# Nanobody swaps against a DUF5678 domain-containing protein

The target is a DUF5678 domain-containing protein from Planctomycetota.

Target sequence: MNMQEFLKNRQQFCPDELAKYAGKFVAWSPDGSRILASDDDEFRLDATIKASGHDPADVLVSFVPYPDEVILGGGGIVE

Starting nanobody, numbered sequentially: QVQLVESGGGSVQAGGSLRLSCAASGSTKKISLAGWFRQAPGKEREGVAALESARDITYYANSVKGRFTVSLDNAKNTVYLQMNSLKPEDTALYYCAAEIGSSDSTSLLFEFQYWGQGTQVTVSA

All structures and binding effects described here are predicted, not measured.

## Tyr59→Arg

Problem. The binder's Tyr59, in CDR2, lies against target Phe6, Leu7, Arg10 and Trp28 and hydrogen-bonds to Arg10. How does arginine compare with this starting design, the initial parent sequence?

Solution. The candidate ranks far worse and is dropped. No reliable binding pose emerges. Arginine probably suits this site poorly because it removes an aromatic ring from hydrophobic surroundings and brings positive charge toward target Arg10.

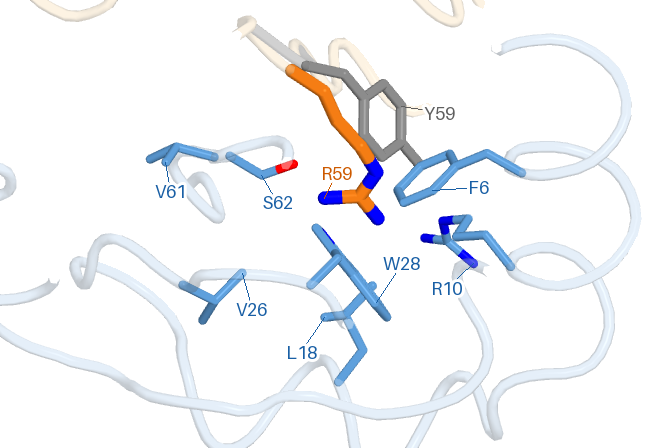
Tyr59→Arg overlaid on the parent's pose near target Phe6, Arg10 and Trp28, with the old side chain gray, the new one orange and target residues blue. Each close-up shows one of several predicted models, with close polar atoms joined by dashes; the description keeps to bonds found in a majority of the models.

## Ser53→Ala

Problem. Ser53, in the binder's CDR2, has no lasting contact with the target. What does removing its hydroxyl do?

Solution. The ranking is about the same, so the parent sequence stays. Alanine makes no steady contact either, which may explain the indifference. Binder Arg55 loses its packing against target Pro15 at no evident cost.

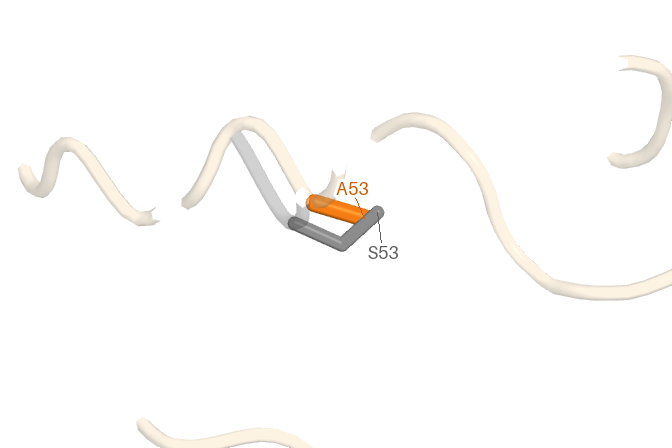
Ser53→Ala, with no target residue close enough to be drawn.

## Thr58→Pro

Problem. The backbone of binder Thr58, in CDR2, hydrogen-bonds to Ser62 on a target strand. What happens with proline here?

Solution. This candidate performs on a par with the parent sequence in silico and is not kept. Proline only grazes target Val61 and Ser62, without the hydrogen bond, and binder Arg55 leaves target Pro15. Binder Tyr59 now rests on target Ser62 and the backbone of binder Phe110 bonds to target Gln4, perhaps compensating.

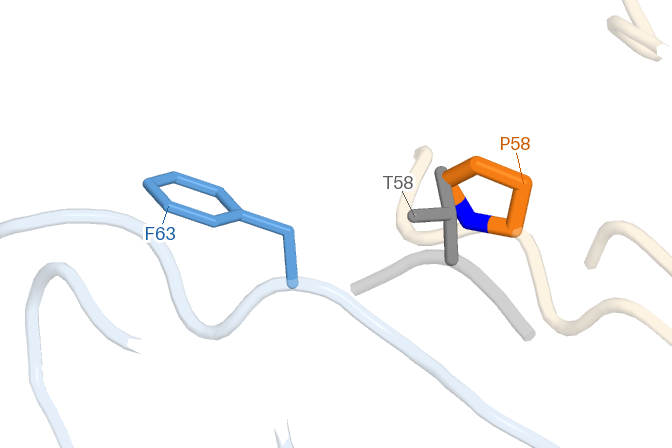
Thr58→Pro beside target Phe63.

## Ala50→Gln and Thr58→Ser

Problem. In the binder's CDR2, Ala50 lightly touches target Met3 and Leu7, while Thr58 makes its backbone bond to target Ser62. How does swapping both fare?

Solution. The pair is expected to reduce affinity sharply and is discarded. The model cannot place the binder with confidence. A long, polar glutamine may fit badly against hydrophobic target residues, but this candidate cannot separate the two swaps.

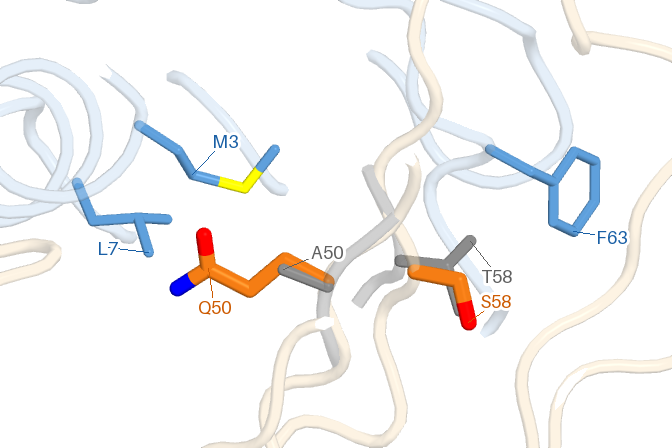
Ala50→Gln and Thr58→Ser overlaid on the parent's pose, with target Met3, Leu7 and Phe63.

## Phe112→Leu

Problem. Binder Phe112, in CDR3, rests on target Leu7 and hydrogen-bonds through its backbone to target Gln4. What follows from replacing the ring with leucine?

Solution. Predicted affinity is essentially unchanged, and the parent sequence stands. Leucine preserves both interactions, and the backbone of binder Ser105 gains a bond to target Gln11. In this background, an aliphatic side chain seems sufficient.

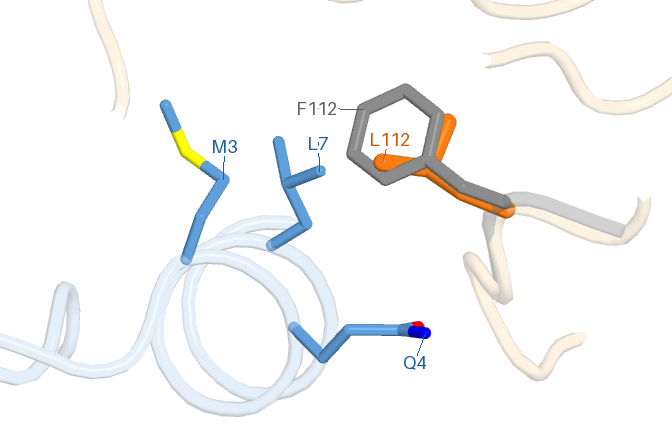
Phe112→Leu with target Met3, Gln4 and Leu7.

## Leu109→Tyr

Problem. Leu109, in the binder's CDR3, just brushes target Lys8 and Gln11. How does tyrosine compare?

Solution. It ranks level with the parent sequence and is not adopted. Tyrosine merely skims target Gln11, so its ring and hydroxyl apparently find little to engage.

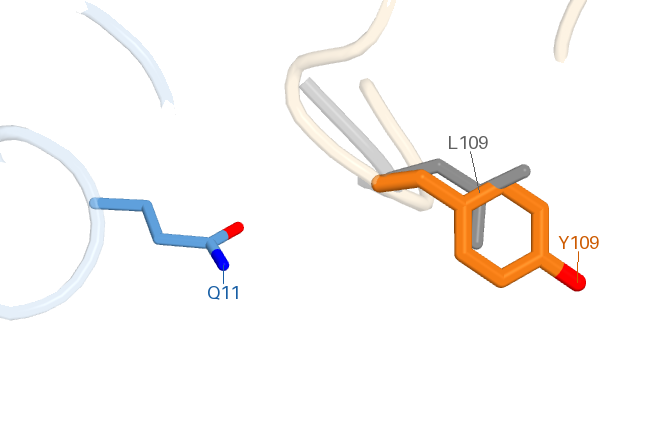
Leu109→Tyr beside target Gln11.

## Ala50→Gly

Problem. Binder Ala50 has only slight contact with target Met3 and Leu7. What is the effect of deleting its methyl group?

Solution. The candidate underperforms badly in silico, and alanine stays. No dependable pose is found. Such light contacts hardly explain so large a loss; glycine may leave a cavity or loosen the base of CDR2.

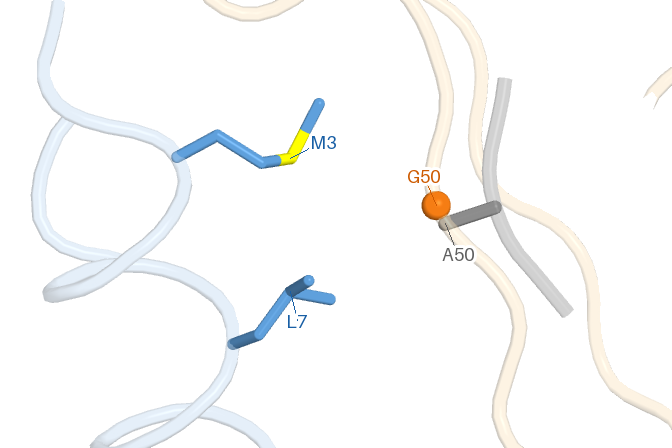
Ala50→Gly with target Met3 and Leu7.

## Tyr59→Ile

Problem. Binder Tyr59 contacts target Phe6, Leu7 and Trp28, and both packs against and hydrogen-bonds to target Arg10. What does an uncharged, branched isoleucine do here?

Solution. A large drop in affinity is expected, so the swap is rejected. The binding pose becomes uncertain. Hydrophobicity alone seems insufficient, since isoleucine lacks tyrosine's reach, flat face and hydroxyl.

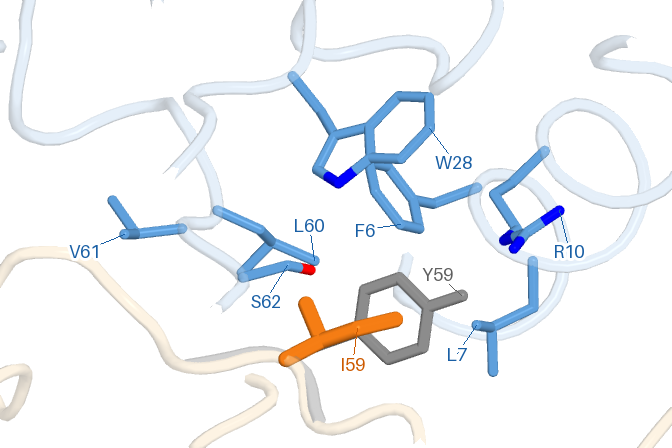
Tyr59→Ile overlaid on the parent's pose, with target Phe6, Leu7, Arg10 and Trp28.

## Ala50→Val

Problem. Binder Ala50 sits at the edge of contact with target Met3 and Leu7. How does the larger valine fare?

Solution. It roughly ties with the parent sequence, which is retained. Valine packs against both residues, and binder Tyr59 adds contact with target Leu60 and Ser62. However, binder Thr58 loses its bond to target Ser62, and binder Arg55 leaves target Pro15. These changes may cancel. Position 50 appears to want a small hydrophobic side chain.

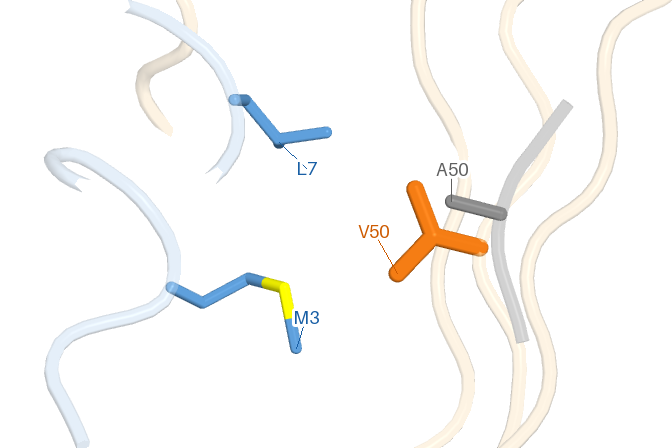
Ala50→Val with target Met3 and Leu7.

## Asp56→Gly

Problem. Asp56, in the binder's CDR2, makes glancing contact with Pro65 in a target loop. What does glycine do in its place?

Solution. This candidate ranks better and becomes the parent sequence. Glycine only brushes target Pro65 and Val70. Elsewhere, binder Phe110 gains packing on target Arg10, while binder Arg55 leaves target Pro15. The direct contacts explain little, but removing a charge near nonpolar residues, or freeing the CDR2 turn, could help.

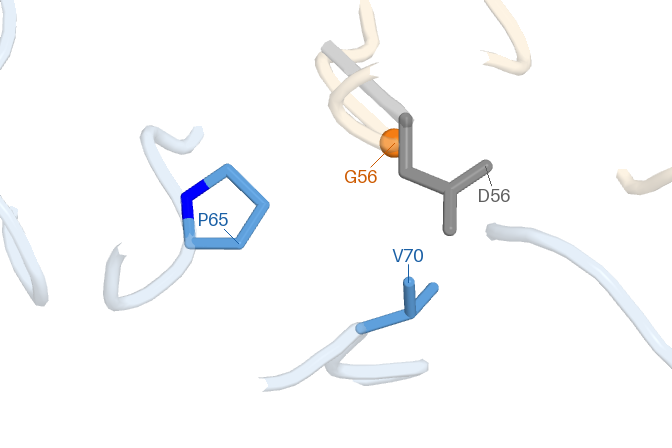
Asp56→Gly with target Pro65 and Val70.

## Phe110→Tyr

Problem. In the Gly56 parent sequence, CDR3's Phe110 lies against target Leu7, Arg10 and Gln11, with a backbone bond to target Gln4. What does an added hydroxyl change?

Solution. No appreciable change in affinity is expected, and phenylalanine stays. Tyrosine keeps target Leu7 and Gln11, trades Arg10 for Lys8, and lacks the Gln4 bond. Either ring seems able to cover this helical surface.

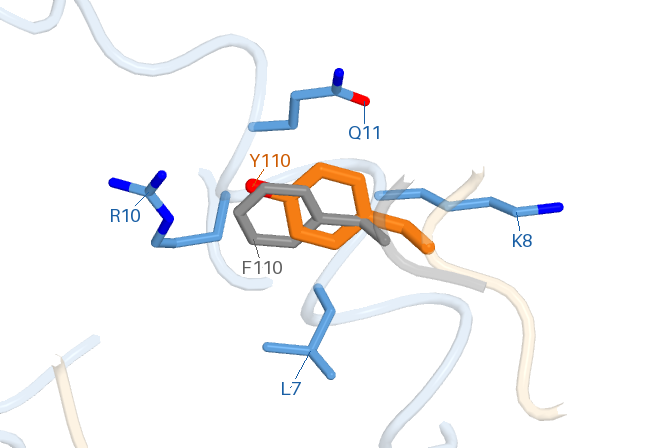
Phe110→Tyr with target Leu7, Lys8, Arg10 and Gln11.

## Leu109→Pro

Problem. The backbone of binder Leu109 now hydrogen-bonds to target Lys8. How does proline fare at this position?

Solution. The two rank about equally, so the parent sequence is unchanged. Proline, which has no backbone NH, only grazes target Lys8 and Gln11, and binder Phe110 comes away from target Arg10. With tyrosine also tolerated, position 109 appears to contribute little.

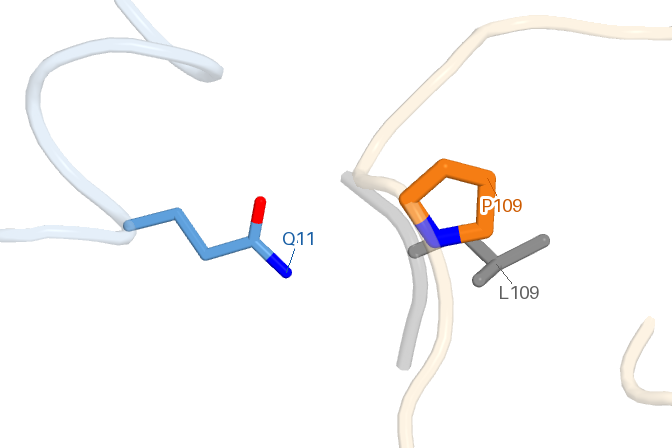
Leu109→Pro beside target Gln11.

## Thr58→Ala and Ser107→Pro

Problem. Binder Thr58 bonds through its backbone to target Ser62, whereas Ser107, in CDR3, has no persistent target contact. What do these swaps do together?

Solution. The candidate outperforms the parent sequence in silico and replaces it. Ala58 keeps the bond and settles against target Gly75, while Pro107 still makes no steady contact. Binder Ala50 gains packing on target Met3, and binder Leu51 on target Val78. Binder Glu52 exchanges its salt bridge with target Arg10 for a hydrogen bond to target Gln11. Binder Leu108 loses its backbone bond to that glutamine, and binder Phe110 leaves target Leu7.

Alanine may let the target's glycine-rich loop approach, and proline may stiffen CDR3, but neither swap can be credited alone.

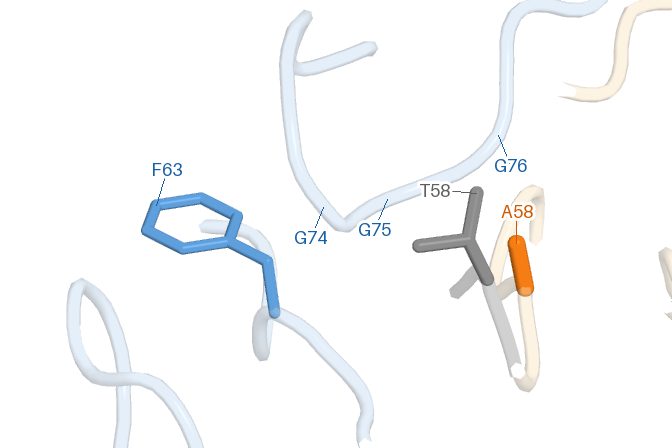
Thr58→Ala with target Phe63, Gly74, Gly75 and Gly76.

## Leu108→Gly and Phe112→Leu

Problem. In the current parent's CDR3, Leu108 has no stable target contact. Phe112 packs against target Met3, Gln4 and Leu7, with a backbone bond to Gln4. What results from shrinking both?

Solution. The candidate ranks worse and is set aside. Gly108 skims target Gln11, and Leu112 keeps the bond and Leu7 contact but no longer packs on Met3 or Gln4. Binder Glu52 and Arg55 lose their bonds to target Gln11, and binder Glu111 leaves target Gln4, although binder Phe110 regains target Leu7.

Phe112→Leu alone was neutral earlier, which casts suspicion on glycine loosening the loop. Yet the ring touches more in this parent, so either swap could be responsible.

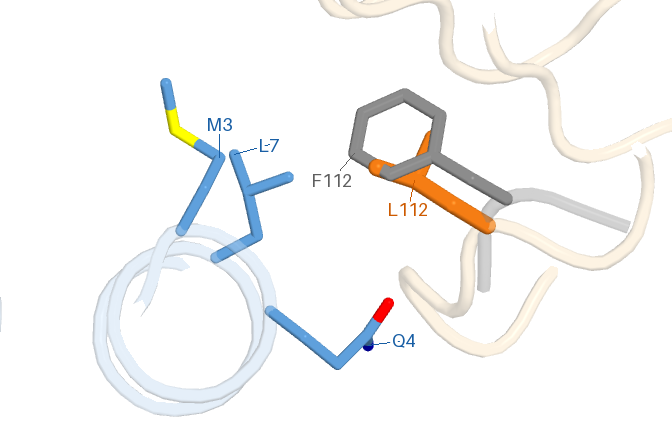
Phe112→Leu with target Met3, Gln4 and Leu7.

## Ile57→Met

Problem. Ile57, in the binder's CDR2, currently rests against target Ser62. How does unbranched methionine compare?

Solution. The swap is expected to enhance affinity and joins the parent sequence. Methionine packs against target Val64 instead. Its longer, flexible side chain probably reaches a more suitable hydrophobic partner along the target strand.

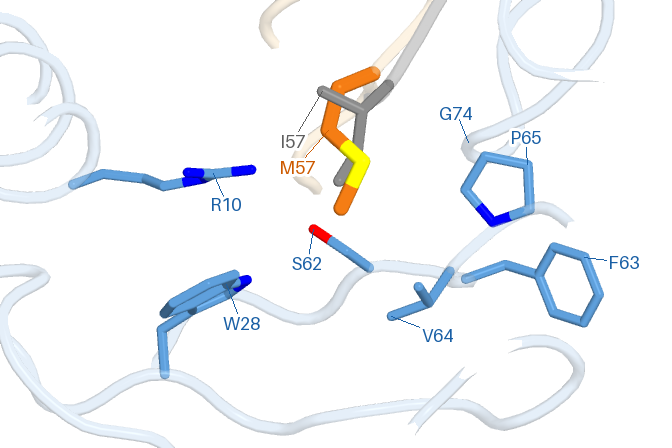
Ile57→Met with target Trp28, Ser62, Phe63, Val64 and Pro65.

## Gly56→Pro and Tyr59→Trp

Problem. Binder Gly56 now lightly touches target Ile71, Gly74, Gly76 and Val78. Binder Tyr59 lies against target Phe6, Leu7, Arg10, Trp28 and Leu60 and hydrogen-bonds to Arg10. What happens when both are swapped?

Solution. This candidate ranks far worse and is not carried forward. It yields no trustworthy pose. Tryptophan is bulkier and lacks tyrosine's hydroxyl, while proline may forbid a turn that glycine allows. Either could account for the loss.

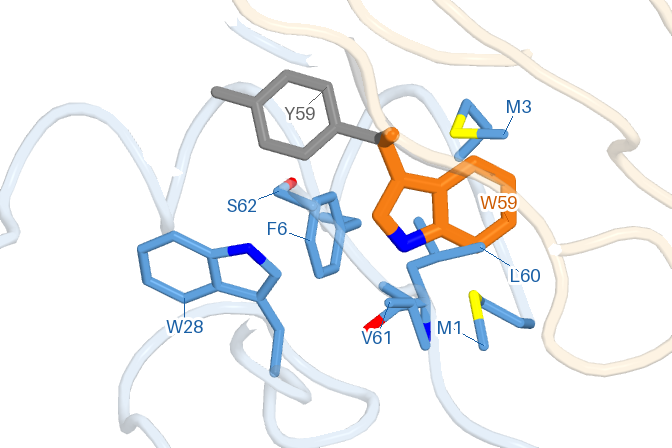
Tyr59→Trp overlaid on the parent's pose, with target Met3, Phe6, Trp28 and Leu60.

## The resulting design

The best design carries Asp56→Gly, Ile57→Met, Thr58→Ala and Ser107→Pro. It ranks far better than the start, and its interface is confidently predicted.

Final sequence: QVQLVESGGGSVQAGGSLRLSCAASGSTKKISLAGWFRQAPGKEREGVAALESARGMAYYANSVKGRFTVSLDNAKNTVYLQMNSLKPEDTALYYCAAEIGSSDSTPLLFEFQYWGQGTQVTVSA

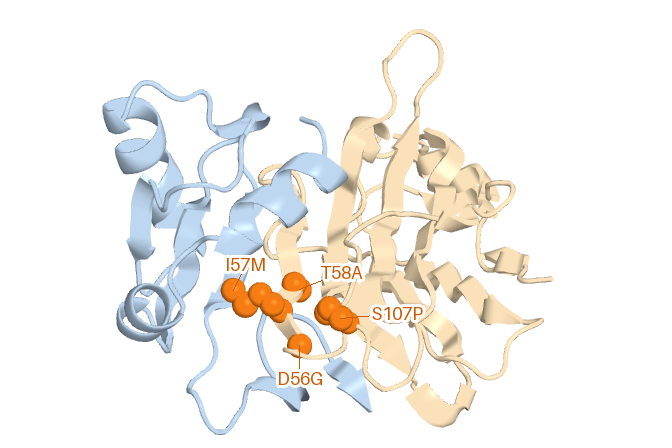
The whole final complex, with the target pale blue, the binder pale orange and side chains that differ from the start as orange spheres.

## What this target wants

The predictions favor tyrosine at binder position 59, where it packs among hydrophobic target residues and hydrogen-bonds to target Arg10. They also favor alanine or valine at 50, facing target Met3. Nearby, the preferred combination is glycine at 56, methionine at 57 reaching target Val64, and alanine at 58 against target Gly75, the last tested only alongside Pro107.

In CDR3, phenylalanine or tyrosine at 110 and a hydrophobic residue at 112, most safely phenylalanine, cover the target helix around Leu7. Binder Glu111 forms a salt bridge with target Lys8. Binder positions 53 and 109 seem permissive.

The framework also carries much of the modelled interface, though it was never varied. Binder Tyr60 and Asn62 pair by backbone bonds with target Val61 and Val59, and the polar side chains of binder Asn62 and Lys65 engage target Asp46. In the final model, binder Leu72 also pairs with the target's terminal strand at Ile77 and Glu79.

The predictions argue against arginine or isoleucine at binder position 59 and glycine at 50. They also disfavor Gln50 with Ser58, Pro56 with Trp59, and Gly108 with Leu112, each judged only as a pair.